The target is an SCP domain-containing protein from the Microgenomates group. Its binding site is an exposed strand flanked by helices and by loops bearing aromatic residues.

Target sequence: MFNLINRERVSRGIKLLTFDAKLVEVARVHAKDMFARGYFSHYSPENQTVADRAENLQVDFLVIGENLAYAPDIELAHKGFMNSEGHRANILSTDFSRVGVGIINGGIYGEMFVQVFTN

Starting minibinder, 77 residues: MILFATLSKLEEIKKDEKERRILLSFLINYLKDKLGVDVKNFEGFKSEEEAFEKVLEILREAGYKKNEIIVLDFDDR

The two are predicted to dock like this:
């Protein structure tokens, strides 16, 4: 999924995003929690956001974005993000320099996809 | 937030307590925001499975075919 994001950016002359292991952890924590506690939302049951999750993992940032998908596979998830104006805007934003992707298998339906972007 | 579904796959998921629970709140909010349908105004739901079946009924009435790939795009931010 990281390679698909950067392929979209390079094809448009936009600078590549750097893979960030802390942002991967931010993404995976949320994906796992959504499965463990049975919800699909940017907000945890405690109203924690991606910004709160990043801060809890001591990530320094000024701007942050999050894309979520529940999909059968990576290709459908990516196609859906690129066909969605708000989600595509995160992938193509010149305000971001770093990205982390979390993908957790959900069972019968498919996988939970979380993309976290920061400056 | 993007959910990829078919009605036939959602029928399967209705029977699975965990995946049904994951998707129910998203689908309720999607219906309210995108279709103007407020499922929470439906009194008498006896279970999450019954609420999910009502959601499926509304999606069917919106014109989706059983095997059509549905892309449900909603942000709760």
């Amino acid at each position: 999924m990281f390679n698909l994001i950067n392929r979209e950016r390079v094809s448009r002359g936009i600078k590549l995003l750097t893979f960030d292991a802390k942002l991967v952890e931010v993404a995976r924590v949320h994906a796992k929690d959504m499965f463990a506690r049975g919800y699909f939302s940017h907000y945890s049951p405690e109203n924690q956001t991606v910004a709160d999750r990043a801060e809890n993992l001591q990530v320094d940032f000024l701007v942050i974005g999050e894309n979520l998908a529940y999909a059968p596979d990576i290709e459908l998830a990516h196609k859906g993000f690129m066909n969605s104006e708000g989600h595509r805007a995160n992938i193509l934003s010149t305000d971001f320099s770093r990205v982390g992707v979390g993908i957790i298998n959900g069972g019968i339906y498919g996988e939970m996809f979380v993309q976290v972007f920061t400056n | 937030m993007i959910l990829f579904a078919t009605l036939s796959k959602l029928e399967e998921i209705k029977k699975d307590e965990k995946e049904r629970r994951i998707l129910l709140s998203f689908l309720i909010n999607y219906l309210k925001d995108k279709l103007g349908v407020d499922v929470k105004n439906f009194e008498g739901f006896k279970s999450e499975e019954e609420a999910f079946e009502k959601v499926l009924e509304i999606l069917r009435e919106a014109g989706y075919k059983k095997n059509e790939i549905i892309v449900l795009d909603f942000d709760d931010r």

The binder's first strand pairs with the target backbone at L68 and Y70, and its second helix lies against target F35, F40 and Y70. All structures and binding effects here are computed predictions, not experimental measurements. Each variant is made from the best design so far, and substitutions always refer to binder residues.

## F26M

Binder F26, in the second helix, rests against target F40. What does F26M do to the interaction?

It is predicted to loosen it. The variant has no reliable modelled placement, so the reason is an inference: flexible methionine may be a poor substitute for contact between two aromatic rings.

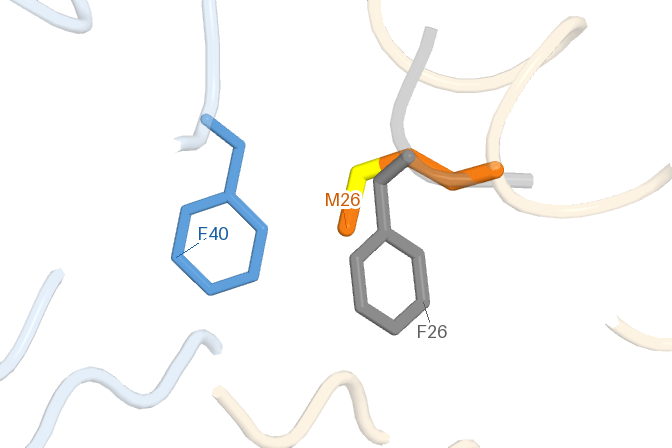
F26M beside target F40, with the old side chain in gray, the new one in orange and target residues in blue. Throughout, dashed lines are the polar contacts of just the one model drawn; a bond that most other predictions lack is treated as absent in the text.

## A5Y+F26M

The backbone of binder A5, in the first strand, hydrogen-bonds to target Y109, while binder F26 meets target F40. How should A5Y+F26M rank against the starting design?

Far below it in predicted binding, with no dependable bound structure. Since F26M alone costs less, the bulky tyrosine probably adds harm, perhaps by crowding the paired strand.

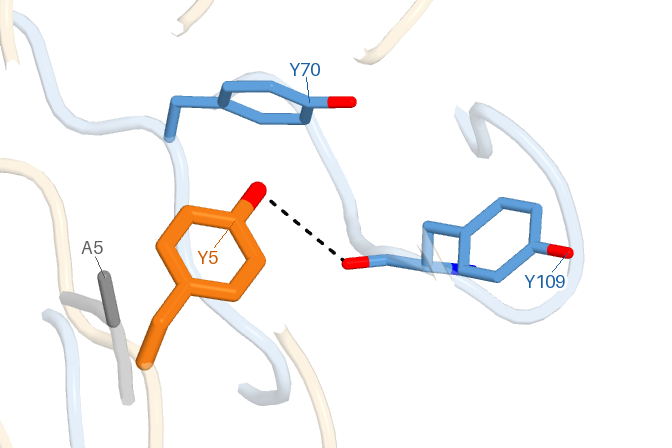
A5Y with target Y70 and Y109.

## L3Q

Binder L3, in the first strand, touches target Y70 and Y109. Is it true that L3Q changes binding very little?

No, predicted binding deteriorates sharply, and the binder's position becomes uncertain. A polar amide may be costly to bury beside these rings.

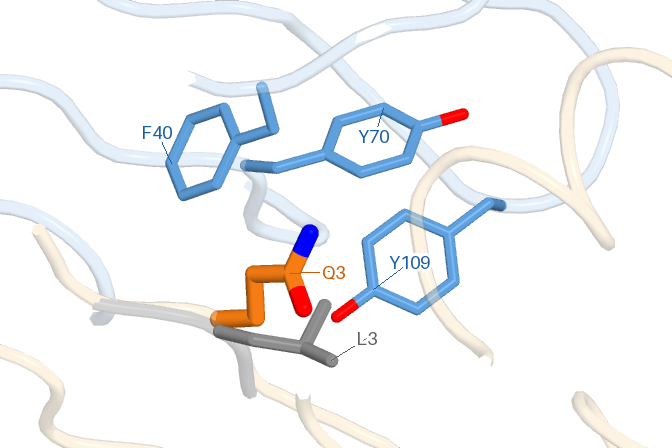
L3Q among target F40, Y70 and Y109.

## L3R+F26L

Binder L3 lies against target Y70 and Y109, and binder F26 against target F40. Would the binder bind better or worse after L3R+F26L?

Much worse, by prediction, and no clear binding arrangement emerges. Arginine brings charge to a hydrophobic contact while leucine removes a ring, and both could contribute.

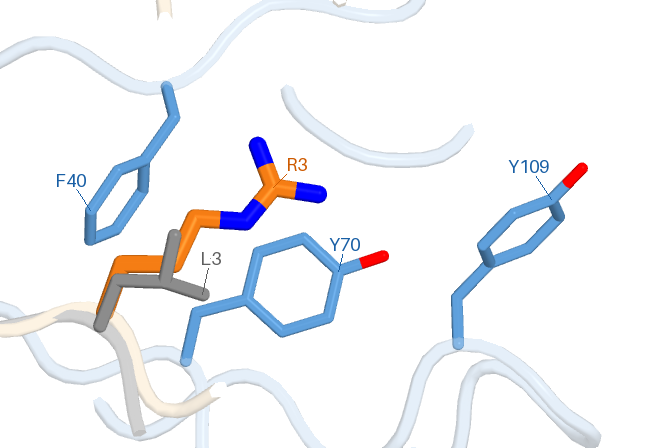
L3R with target F40, Y70 and Y109.

## M1Y

Binder M1 begins the first strand, nestled among target F40, S41, H42 and L68, with a hydrogen bond from its backbone to target H87. Is M1Y a gain, a loss or neutral for binding?

A large predicted loss. The new contacts cannot be assigned reliably, but a rigid tyrosine may not fit a space that methionine can bend into.

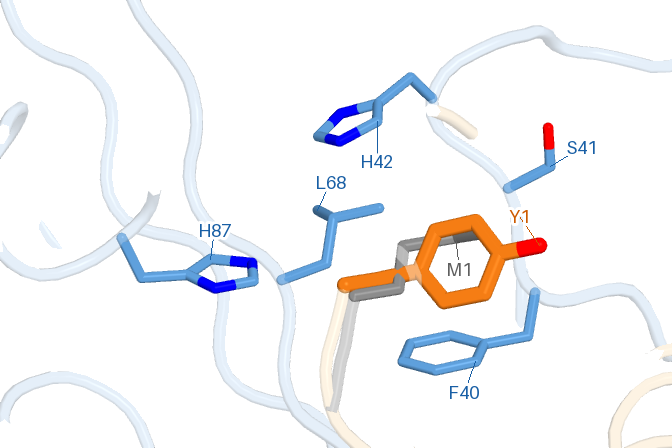
M1Y amid target F40, S41, H42, L68 and H87.

## I2E+L23N

Binder I2 pairs its backbone with target L68 and Y70 and touches target G80, F81 and H87. Binder L23, in the second helix, meets target Y70. How does I2E+L23N affect the interaction?

The modelled interaction loosens greatly, leaving no trustworthy placement. Both substitutions put polar groups at hydrophobic contacts, a likely cost that cannot be divided between them.

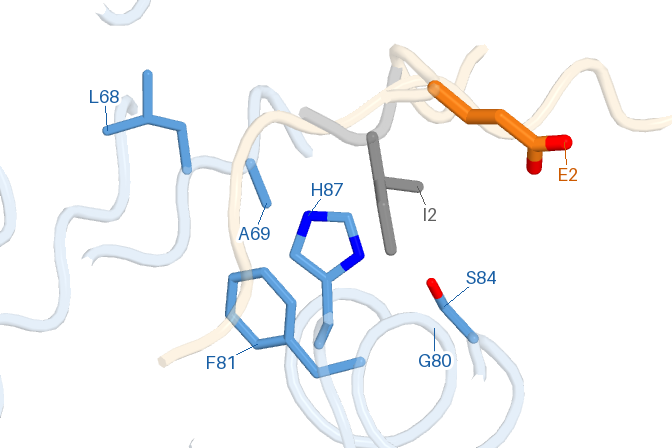
I2E, overlaid on the earlier design's pose, with target L68, A69, G80, F81, S84 and H87.

## F26L

F26L alone replaces the binder ring that leans on target F40. Where does it rank against the starting design?

Below it in predicted binding, with an uncertain bound structure. Leucine and methionine both fall short, suggesting that target F40 prefers an aromatic partner. The starting design remains the best so far.

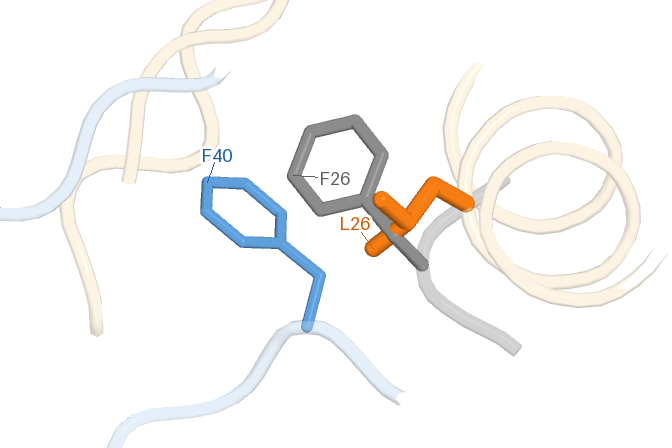
F26L next to target F40.

## L23W

Binder L23 reaches from the second helix to target Y70. Is it true that L23W leaves binding nearly unchanged?

No, predicted binding improves, and L23W is carried forward. Tryptophan still meets target Y70, and its broad ring may cover the tyrosine better. Nearby contacts shift too: binder L3 gains target F40, and binder F4 trades target G80 for P72 and A77. Binder K18 leaves target F35, and binder E19 loses its hydrogen bond to the target I108 backbone.

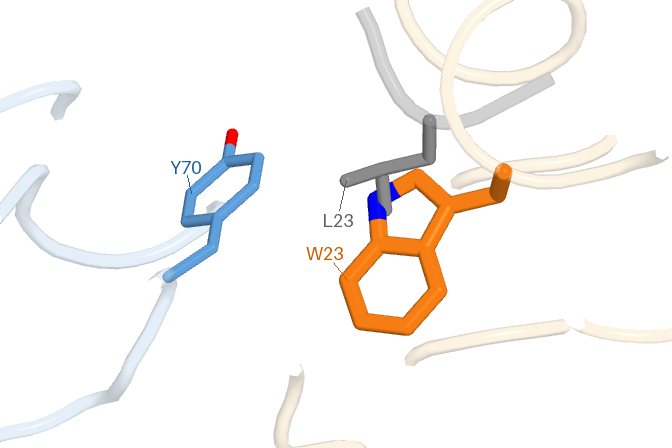
L23W beside target Y70.

## D16V

In the best design so far, binder loop residue D16 touches target Y109 and hydrogen-bonds to it. Would binding be better or worse after D16V?

Worse, according to the prediction. Valine keeps the contact, but its side chain cannot form the hydrogen bond, which probably explains the drop. Binder E19 also loses its packing against target Y70.

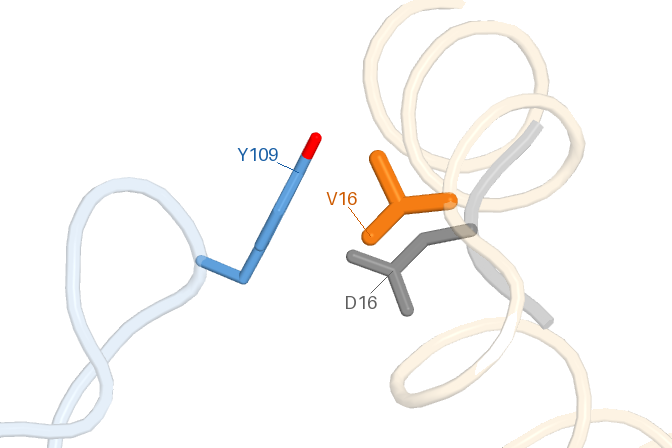
D16V beside target Y109.

## D76S

Binder D76, in the terminal loop, sits against target H42 and hydrogen-bonds to it. Does D76S count as a gain, a loss or neutral?

Neutral for predicted binding, and it is not kept. Serine only grazes target H87, so the aspartate's bond to target H42 seems to add little, perhaps because water competes for it.

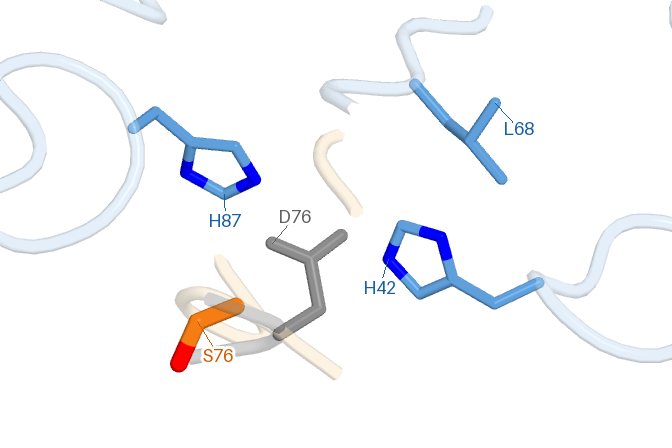
D76S with target H42, L68 and H87.

## F4R

Binder F4, in the first strand, pairs its backbone with target Y70 and contacts target A71, P72, L76 and A77. What does F4R do to the interaction?

It loosens the predicted interaction severely. Arginine retains the backbone pairing and the contacts with target A71 and L76, but its charge is probably poorly accommodated on this nonpolar patch.

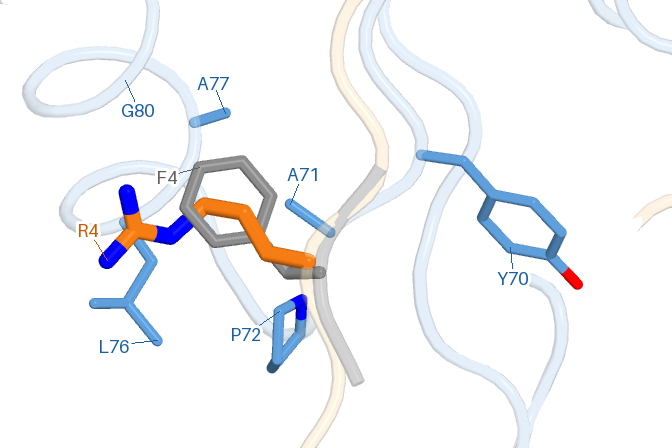
F4R with target Y70, A71, P72, L76, A77 and G80.

## I2K+S25K

Binder I2 pairs with the target strand and lies against target G80, F81 and H87, whereas binder S25, in the second helix, has no persistent target contact. How should I2K+S25K rank against the best design so far?

Far below it in expected binding, with no settled placement. Burying a charge at position 2 is the likelier cause, although neither substitution is tested alone.

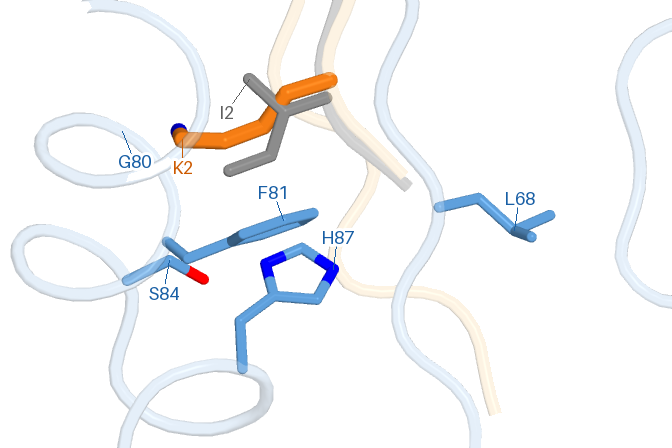
I2K with target L68, G80, F81, S84 and H87.

## L3F

Binder L3 now touches target F40 and Y70. Is it true that L3F makes little difference to binding?

No, computed binding deteriorates greatly, and the binder cannot be placed with confidence. Phenylalanine is also hydrophobic, so leucine's size and shape appear to matter as well.

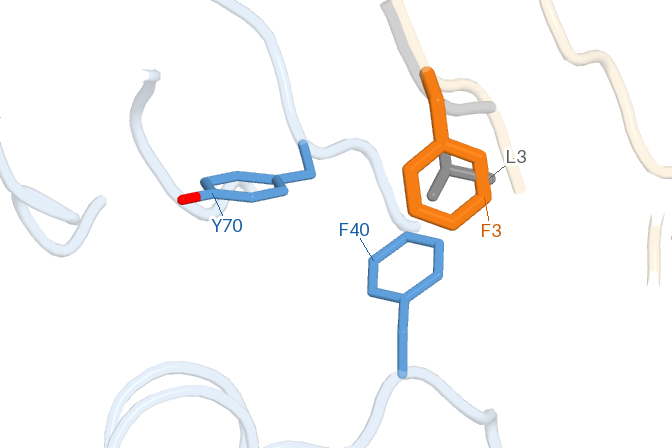
L3F with target F40 and Y70.

## F4M

The ring of binder F4 covers target A71, P72, L76 and A77, while its backbone pairs with target Y70. Would the binder bind better or worse after F4M?

Better, in the prediction, so F4M joins L23W. Methionine keeps the pairing and touches target A71 and L76. Arginine reaches the same residues, which suggests that the difference lies in methionine being uncharged, and it may also settle more easily than a rigid ring. Elsewhere, binder K9 moves from target Y109 to I108, and binder L3 leaves target Y70.

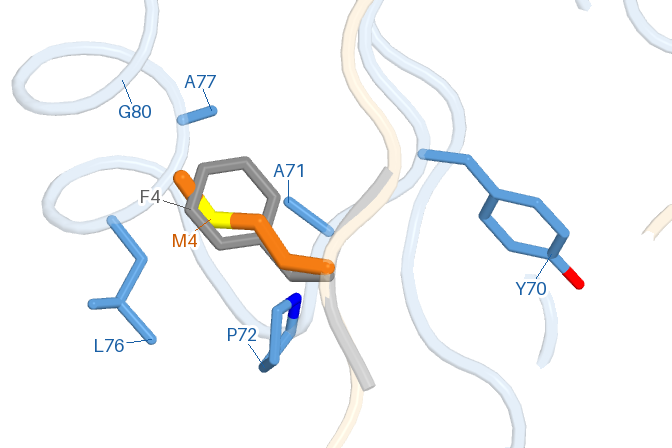
F4M with target Y70, A71, P72, L76, A77 and G80.

## E19D+R77D

Binder E19, in the second helix, hydrogen-bonds to target Y70 and rests against both it and target Y109. The binder's terminal R77 touches target G86. Is E19D+R77D a gain, a loss or neutral?

A large loss in predicted binding. Binder D19 keeps the hydrogen bond but not the packing, binder D77 only brushes target H42 and G86, and binder D16 loses its bond to target Y109. The shorter side chain at position 19 may unsettle contacts around the tyrosines, though the charge reversal at position 77 could also be responsible.

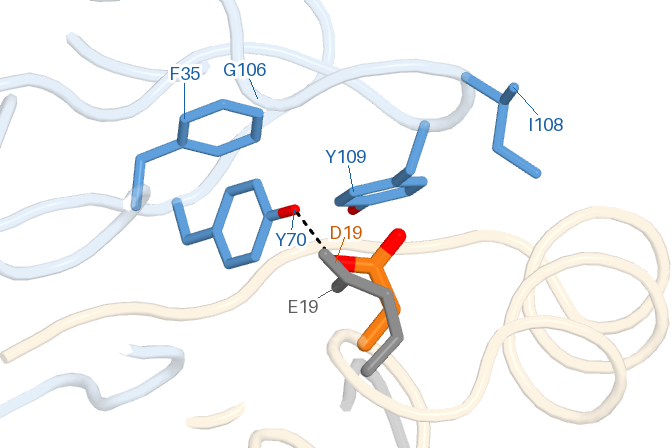
E19D with target F35, Y70, G106, I108 and Y109.

## L3F+I69M

With F4M in place, binder L3 contacts target F40, and binder loop residue I69 contacts target L76. What does L3F+I69M do to the interaction?

It is predicted to loosen it greatly. Binder F3 reaches target F40 and Y70, and binder K18 gains a hydrogen bond to the target A36 backbone. However, binder I22 loses target Y70, and binder M69 only skims target P72 and L76. The larger ring may displace its neighbours, in keeping with the earlier L3F result, but I69M may share the cost.

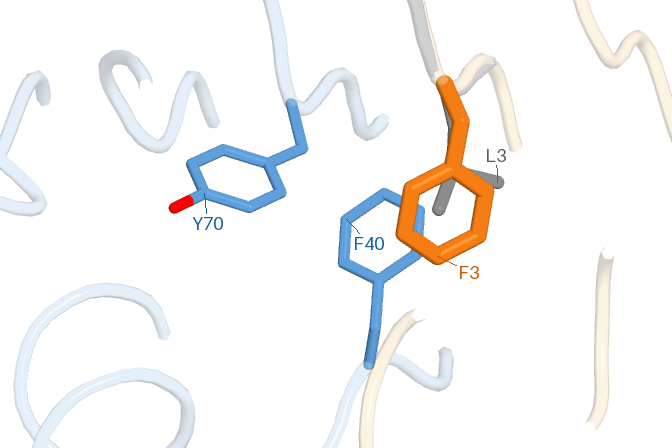
L3F beside target F40 and Y70.

## D16N+N29D

Binder D16 touches and hydrogen-bonds to target Y109, while binder N29, in the second helix, makes no lasting target contact. Where does D16N+N29D rank against the best design so far?

Above it in predicted binding, and both substitutions are kept. Binder N16 preserves both interactions with target Y109, and binder D29 still has no regular partner. New hydrogen bonds link binder K18 to the target A36 backbone, and the binder R77 backbone to target H42. A neutral amide may suit target Y109 better, but the local contacts do not explain the gain, and neither substitution can be credited alone.

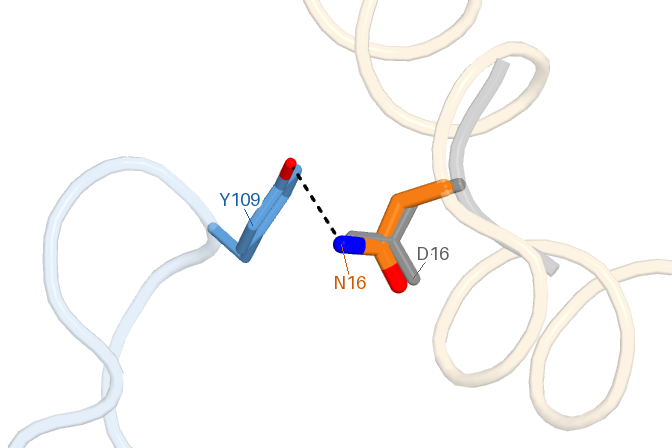
D16N beside target Y109.

## What the target wants from a binder

The best design overall carries F4M+D16N+L23W+N29D. It is predicted to bind far better than the starting design, and its interface is modelled with confidence.

Final sequence: MILMATLSKLEEIKKNEKERRIWLSFLIDYLKDKLGVDVKNFEGFKSEEEAFEKVLEILREAGYKKNEIIVLDFDDR

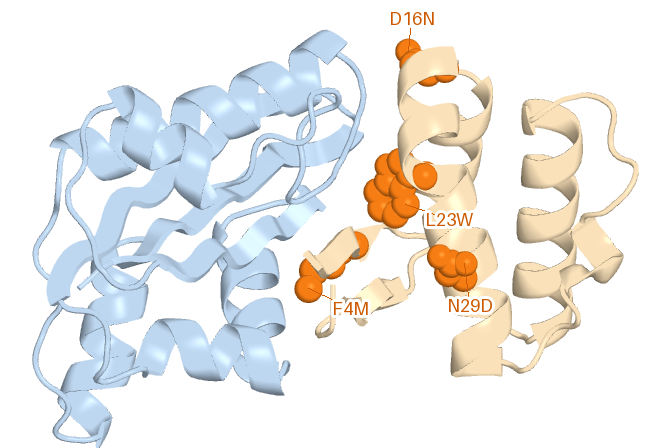
The final complex, with the target in pale blue, the binder in pale orange and side chains that differ from the start as orange spheres.

The predictions favor a binder strand that pairs with target L68 and Y70 and carries nonpolar, nonaromatic side chains. Binder M1 fits beside target F40 and H42, I2 against target G80, F81 and H87, L3 against target F40, and M4 against target A71 and L76.

On the binder's second helix they favor aromatic rings, with W23 meeting target Y70 and F26 meeting target F40. Around the target's tyrosines they also favor polar partners: a hydrogen-bonding side chain at binder position 16 for target Y109, and probably the full length of glutamate at binder position 19 for target Y70. Binder position 76 accepts either aspartate or serine.

The predictions argue against charged or polar side chains at binder positions 2 to 4, although position 2 is only changed alongside other residues. They also disfavor tyrosine at position 1 and probably position 5, phenylalanine at position 3, valine at position 16 and loss of the ring at position 26.